# Design review: a minibinder for cell wall protein PhiA

The target is cell wall protein PhiA from Hypocreomycetidae, or possibly one domain of it.

Target sequence: MKFSGLLSLLPLAVAAPAPAATEAPQPDVFSIMSLRSASPIHFGQVSAALGNFFIHLAAPNATCEGDAAGPSAYFQLEDGALVLYSTDGPRQQAYVDRSGMGQGNFGYTTDPTNPPRNGEVTGWAINEAGNLVFDGSEGLLACPNSIDGAWSLWVSAGVTNPGGNEGCLGFSARTIGIDEPASCTYTS

Starting binder: QTLEEIKQELIKAFLEQLEKVKKNPNDEVERRLLKFLLRRIIEFFPYDEEARKVYNKHKDILQ

Folding the sequences together gives this model.
Amino acid sequence: MKFSGLLSLLPLAVAAPAPAATEAPQPDVFSIMSLRSASPIHFGQVSAALGNFFIHLAAPNATCEGDAAGPSAYFQLEDGALVLYSTDGPRQQAYVDRSGMGQGNFGYTTDPTNPPRNGEVTGWAINEAGNLVFDGSEGLLACPNSIDGAWSLWVSAGVTNPGGNEGCLGFSARTIGIDEPASCTYTS
Amino acid sequence: QTLEEIKQELIKAFLEQLEKVKKNPNDEVERRLLKFLLRRIIEFFPYDEEARKVYNKHKDILQ
Repeated sequence: MKFSGLLSLLPLAVAAPAPAATEAPQPDVFSIMSLRSASPIHFGQVSAALGNFFIHLAAPNATCEGDAAGPSAYFQLEDGALVLYSTDGPRQQAYVDRSGMGQGNFGYTTDPTNPPRNGEVTGWAINEAGNLVFDGSEGLLACPNSIDGAWSLWVSAGVTNPGGNEGCLGFSARTIGIDEPASCTYTS
Repeated sequence: QTLEEIKQELIKAFLEQLEKVKKNPNDEVERRLLKFLLRRIIEFFPYDEEARKVYNKHKDILQ
């Protein structure tokens, strides 16, 4: 009996934990793997550097505590905000600018810097498949030929070549939980 | 797609690439892909027993 019958509110109001379509996705902190079969970005790892996000950026140059500063960035969700994980560093919060000038620019600020005027800072979630979504959609794009040959990340705003980038590919941003994440401050 | 399914897909891709490189060992592009796949296995599944076994068995390819 999951609940003691005498303590049950009977109306099932506080019955079992949420039944849920829970895909047991993750602990609090996660990395992101890019999935797009038969593409150069399949099995990629998402990194953060210079106020933006990338796949295949070999040296993000984050400043991390401990010994591990791999290419992966580590993330948390906070009430719909996507935040880079850090224990004692400045807050680094993602934004998306889907305005005509922003064209789906996907970046992060470092406290105390504010996002662009049209930057959206909420709307992030993990869906039942364990994928990161924005505004209910898996609209993430990776665009080739960025710094050091990396692919820059964008959120689709209905623009064919965001930021003038050609050859962008959509992908699934699969979240993968990390039990002992490195605490890092990412470059700006 | 579950994390177990992704892990199995990744390990399968590595093992298939390993066989390809064995048949054509001088192909630098295919060797780079082999190393990439092995690194991804341990980087995304560092505590998984099967992933660690695959990594430890083959890590010499990384030099």

All structures and effects described here are computed predictions, and real binding may differ.

## 1. p.Glu9Asp and p.Arg39Gln

With p.Glu9Asp and p.Arg39Gln in the binder, the predicted interaction with the target benefits. Glu9, in helix 1, hydrogen-bonds to target His42 and rests against target Phe43. The shorter Asp gives up that bond and only grazes the ring. Position 39, in helix 2, loses its positive charge and makes no lasting target contact before or after. The contacts do not explain the gain, and neither mutation can be credited alone. This variant becomes the template, the design on which further mutations are made.

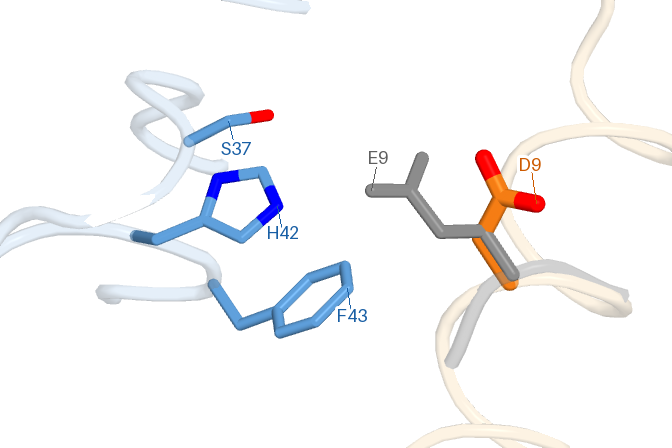
The p.Glu9Asp site near target His42 and Phe43, with the old side chain in gray, the new one in orange and target residues in blue. Only one of the repeated predictions is pictured each time, with dashes for its possible hydrogen bonds; only those that persist from model to model count as bonds in the text.

## 2. p.Asp9Glu and p.Leu10Ile

For binding to the target, p.Asp9Glu with p.Leu10Ile is predicted to be harmful. Glu9 recovers its hydrogen bond to target His42 and its contact with target Phe43. Ile10 meets that ring as Leu did, and binder Leu37 joins in. These added contacts do not account for a loss. Isoleucine, branched close to the backbone, may suit helix 1 less well, but the longer Glu could also be responsible. The template stays.

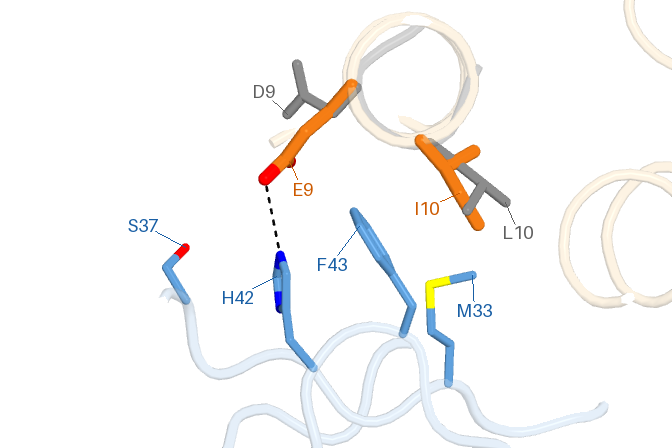
Mutations p.Asp9Glu and p.Leu10Ile beside target Met33, His42 and Phe43.

## 3. p.Phe44Tyr

Modelled binding by the p.Phe44Tyr variant trails that of the template by a wide margin. Binder Phe44, in helix 2, nestles among target Ile32, Met33, Gly44, Gln45 and Ile176. Tyr keeps Met33 and Ile176 and hydrogen-bonds to the Gly44 backbone, but loses Ile32 and Gln45. Binder Leu3 and Arg40 also lose contacts, although binder Glu43 gains a bond to target Ser72. The likely reading is that this snug, largely nonpolar site cannot take a hydroxyl without shifting the binder. Phe44 is retained.

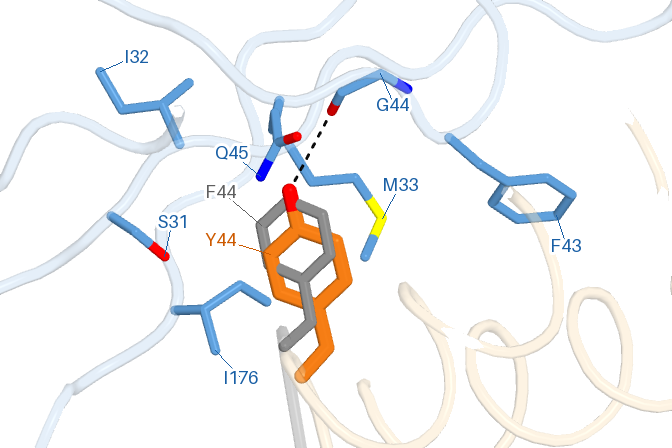
Mutation p.Phe44Tyr among target Ile32, Met33, Gly44, Gln45 and Ile176.

## 4. p.Asp9Met

The p.Asp9Met mutation seems to hurt predicted binding. Like Asp, Met only brushes target Phe43, so the long hydrophobic side chain may be left exposed with little to gain. New contacts from binder Phe45 to target Ile176 and binder Tyr47 to target Glu180 do not compensate. The template keeps Asp9.

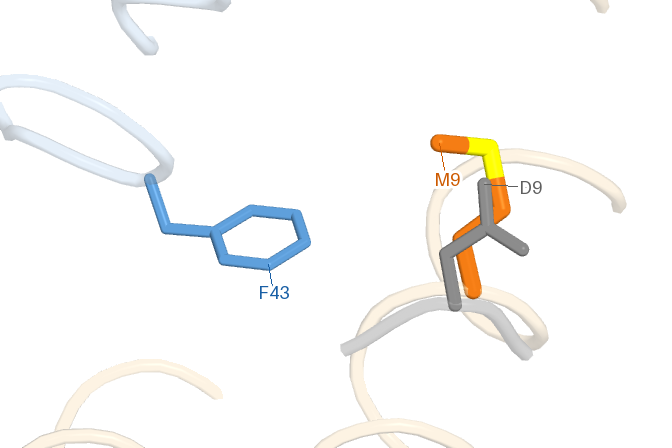
Mutation p.Asp9Met next to target Phe43.

## 5. p.Phe36His

With p.Phe36His, computed binding comes out stronger than for the template. Binder Phe36, in helix 2, lies against target Phe43 and His56, whereas His holds no consistent contact. Binder Arg40 also loses its hydrogen bond to target Gln45. However, Asp9 and Ala13 of the binder now settle against target Phe43, suggesting that the smaller, more polar ring lets helix 1 sit better. This variant is the new template.

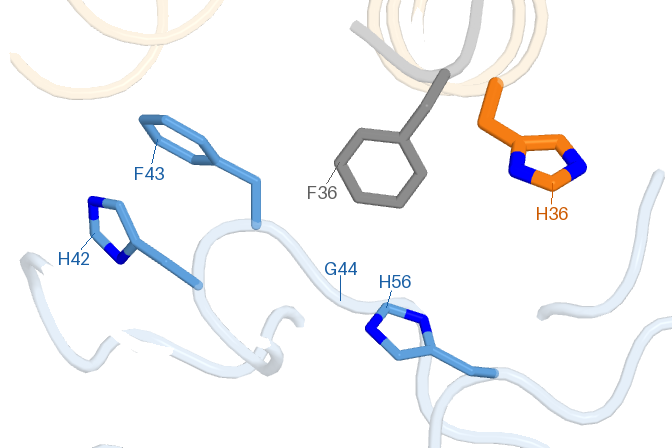
Mutation p.Phe36His near target Phe43 and His56.

## 6. p.Leu33Tyr and p.Arg40Ser

The predicted interaction with the target benefits from p.Leu33Tyr and p.Arg40Ser, both in helix 2. Leu33 has no stable target contact, but Tyr reaches target His56 and hydrogen-bonds to the backbone of target His42. Ser40 preserves the bond Arg makes to the target Phe43 backbone and replaces packing against target Gln45 with a hydrogen bond.

Binder His36 now engages target Gln45 and His56, and binder Leu37 meets target Phe43, while binder Glu43 loses its bond to Gln45. Longer reach at 33 and less bulk at 40 plausibly seat the helix more closely, though their contributions cannot be separated. Both mutations enter the template.

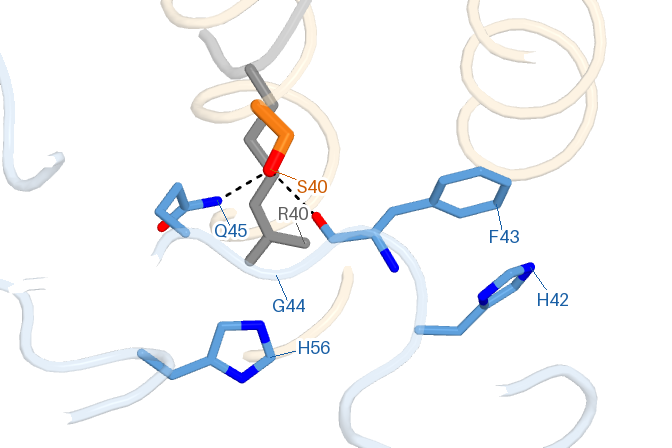
Mutation p.Arg40Ser beside target Phe43, Gly44 and Gln45.

## 7. p.Leu10Lys and p.Glu43Gln

For binding to the target, p.Leu10Lys with p.Glu43Gln is predicted to be very harmful. In the template, Leu10 covers target Phe43, while binder Glu43, in helix 2, lies along target Gly70 and Pro71 and hydrogen-bonds to target Ser72. The variant cannot be placed reliably, so its contacts are unknown. Putting a charge into hydrophobic packing is a plausible cause, but so is losing the carboxylate at Ser72. Neither mutation is kept.

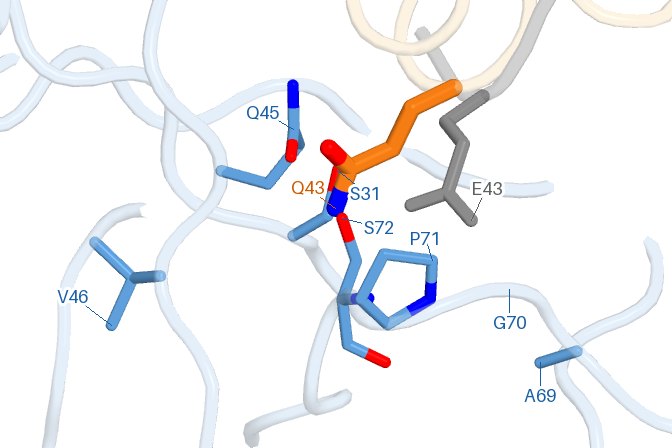
Mutation p.Glu43Gln near target Gly70, Pro71 and Ser72, with the variant laid onto the template's pose.

## 8. p.Leu3Ile and p.Tyr47Lys

Expected binding by the variant with p.Leu3Ile and p.Tyr47Lys resembles that of the template. Early in helix 1, Ile3 takes over Leu's hydrophobic contact with target Ile176. In the loop after helix 2, Tyr47 only skims target Glu180, whereas Lys forms a salt bridge with it. Water may compete with this ion pair enough to cancel its value. The template is unchanged.

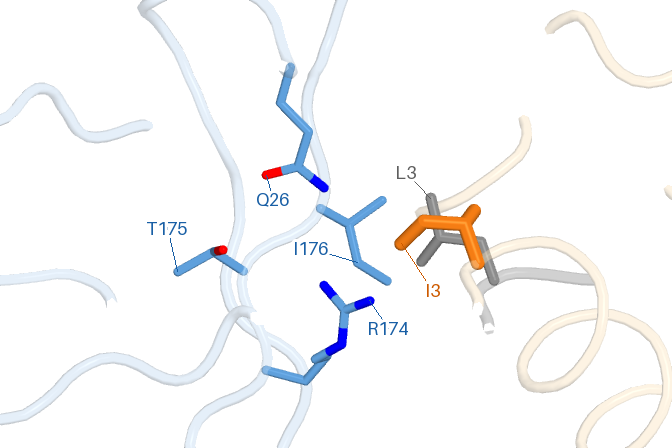
Mutation p.Leu3Ile beside target Arg174 and Ile176.

## 9. p.Ile6Pro and p.Asp9Val

Together, p.Ile6Pro and p.Asp9Val seem to hurt predicted binding severely. Binder Ile6 sits against target Met33 and Arg174. Pro keeps Arg174 but trades Met33 for target Ile176, while Val9 meets target Phe43 as Asp does. Despite some new contacts elsewhere, binder Gln1, Leu3 and Tyr33 lose their links to target Arg174, Ile176 and His42, respectively. Proline cannot donate a backbone hydrogen bond and may distort helix 1, and valine is also a poor helix former. Both are dropped.

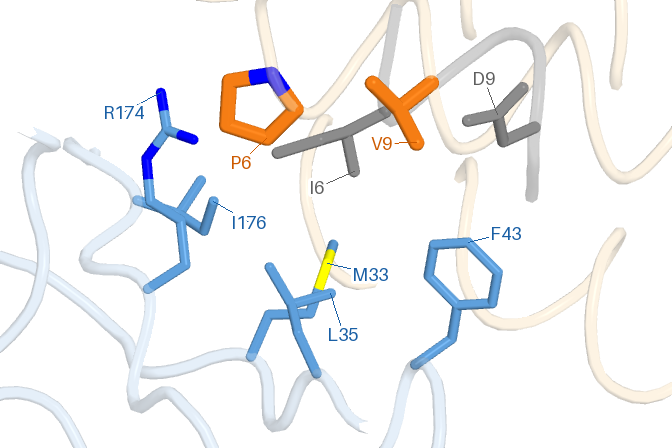
Mutations p.Ile6Pro and p.Asp9Val facing target Met33, Phe43, Arg174 and Ile176.

## 10. p.Asn24Asp and p.Tyr47Lys

With p.Asn24Asp and p.Tyr47Lys, modelled binding comes out about equal to the template's. Binder loop position 24 holds no target contact as either residue. Lys47 this time pairs with target Asp179, and the change of partner suggests a mobile, weak salt bridge. Binder Glu43 gains contacts with target Gln45 and Tyr74, while binder Gln1, His36 and Gln39 give up some of theirs. The template stands.

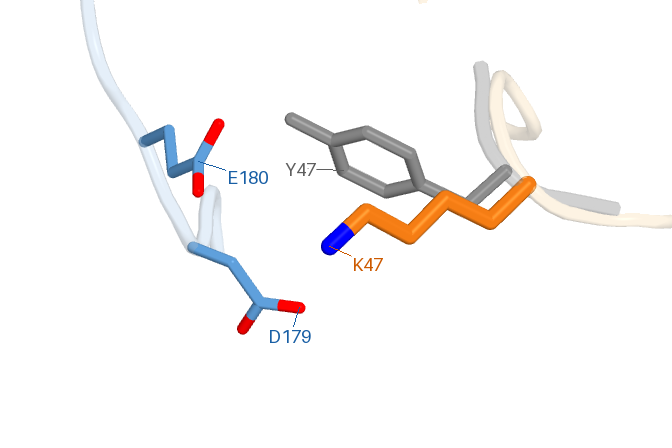
Mutation p.Tyr47Lys near target Asp179 and Glu180.

## 11. p.Thr2Ser and p.Lys23Ala

The predicted interaction with the target is essentially unaffected by p.Thr2Ser and p.Lys23Ala. At the binder's N-terminus, Thr and Ser alike make only glancing contact with target Arg174. Position 23, in helix 1, makes no lasting contact, so removing its charge probably matters little. Neither mutation is adopted.

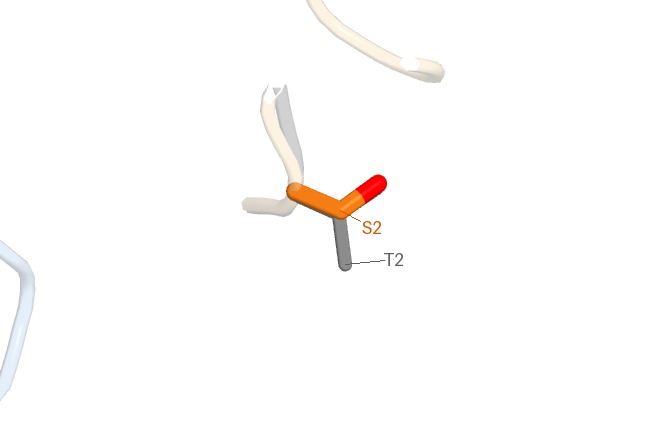
Mutation p.Thr2Ser, with no target residue close enough to be drawn.

## 12. p.Lys23Ala and p.Asp60Ser

For binding to the target, p.Lys23Ala with p.Asp60Ser is predicted to be inconsequential. Each removes a charge, from helix 1 and helix 3 respectively. Neither position engages the target before or after, which fits the result. The template remains.

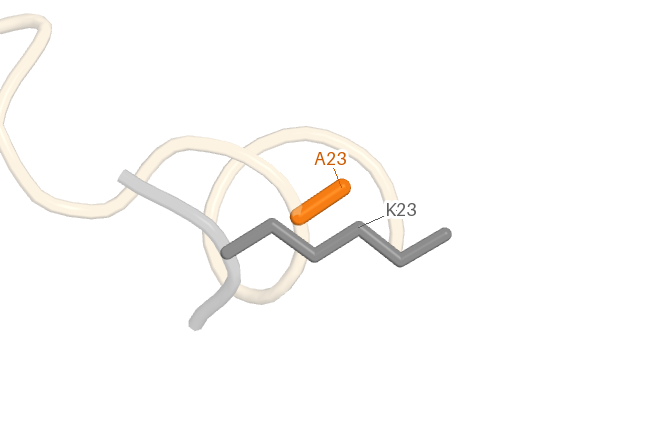
Mutation p.Lys23Ala, with no target residue within drawing range.

## 13. p.Ile6Gln and p.Leu10Ile

Computed binding by the variant with p.Ile6Gln and p.Leu10Ile trails that of the template. Gln6 still touches target Met33 and replaces Ile's packing against target Arg174 with a hydrogen bond. Ile10 still meets target Phe43. A polar amide may cover Met33 less well, but p.Leu10Ile also appears in the setback of variant 2, so either could be the cause. Ile6 and Leu10 stay.

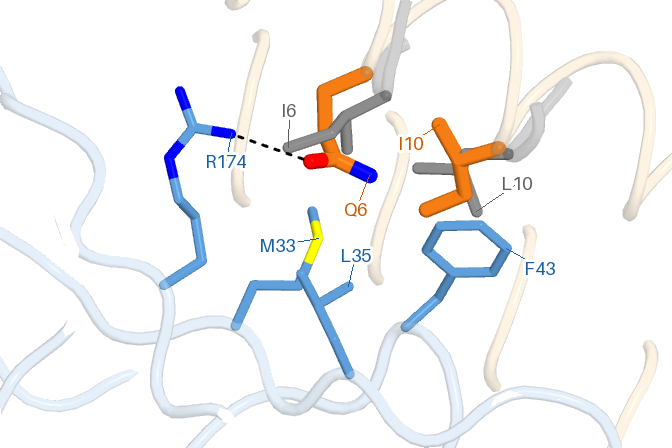
Mutations p.Ile6Gln and p.Leu10Ile beside target Met33, Phe43 and Arg174.

## 14. p.Leu3Ile

On its own, p.Leu3Ile seems not to matter for predicted binding. Ile preserves the contact with target Ile176, and binder Ser40 and Glu43 add packing against target Gln45 to no clear effect. As variant 8 suggests, either aliphatic shape appears to serve here. The template keeps Leu3.

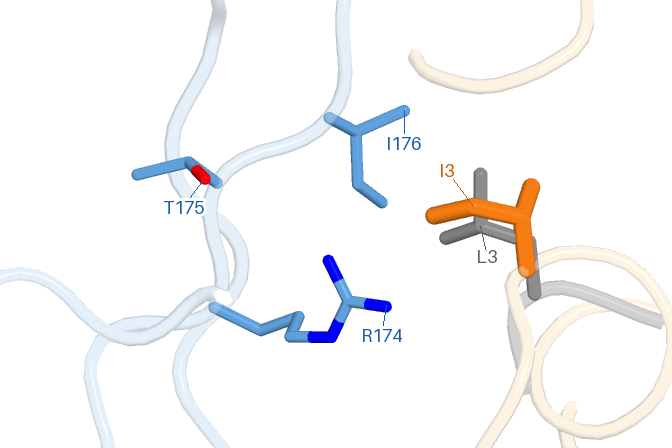
Mutation p.Leu3Ile next to target Arg174, Thr175 and Ile176.

## 15. p.Phe45Leu

With p.Phe45Leu, predicted binding comes out far weaker than for the template. Binder Phe45, just past helix 2, only grazes target Met33, and Leu has no persistent contact. So small a change at the interface does not explain the loss. The ring may instead brace the binder's own fold and position its neighbor Phe44. The mutation is not kept.

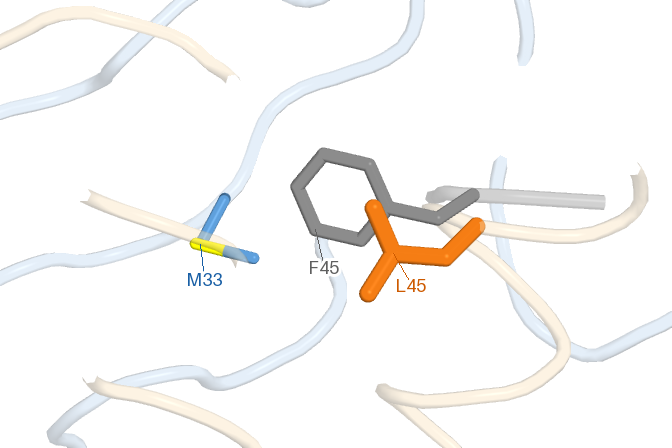
Mutation p.Phe45Leu near target Met33.

## The final design

Variant 6 is the best overall, carrying p.Glu9Asp, p.Leu33Tyr, p.Phe36His, p.Arg39Gln and p.Arg40Ser. Its predicted binding is far better than that of the starting binder, and its interface is modelled with confidence.

Final binder: QTLEEIKQDLIKAFLEQLEKVKKNPNDEVERRYLKHLLQSIIEFFPYDEEARKVYNKHKDILQ

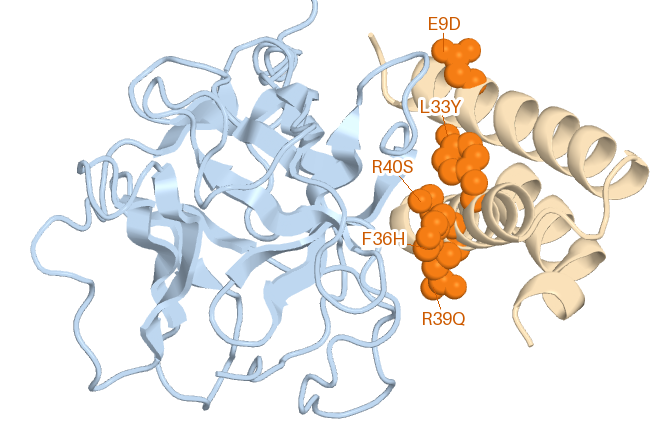
The final complex, with the target in pale blue, the binder in pale orange and side chains that differ from the start as orange spheres.

## What this target wants from a binder

The predictions favor hydrophobic cover for two patches of the target. The strand surface around Ile32, Met33 and Ile176 takes binder Phe44, flanked by Ile6 and by Leu or Ile at 3. Target Phe43 is surrounded by binder Leu10, Ala13 and Leu37, with a short Asp at 9.

Along helix 2, they favor polar partners: binder Tyr33 for target His42 and His56, the smaller His at 36, and a compact Ser40 bonding to target Gln45 and the Phe43 backbone. Binder Gln39 and Glu43 meet the target loop from Gly70 to Ser72. Binder Phe45 is worth keeping despite its marginal contact.

The clearest things to avoid are Tyr at binder position 44, Leu at 45 and Met at 9. Pro or Gln at 6, Val at 9, Lys or Ile at 10 and Gln at 43 are suspect, but are seen only in pairs. Salt bridges from position 47 and changes at 2, 23, 24 and 60 bring no predicted gain, and an extra hydrogen bond does not appear to make up for disturbed hydrophobic packing.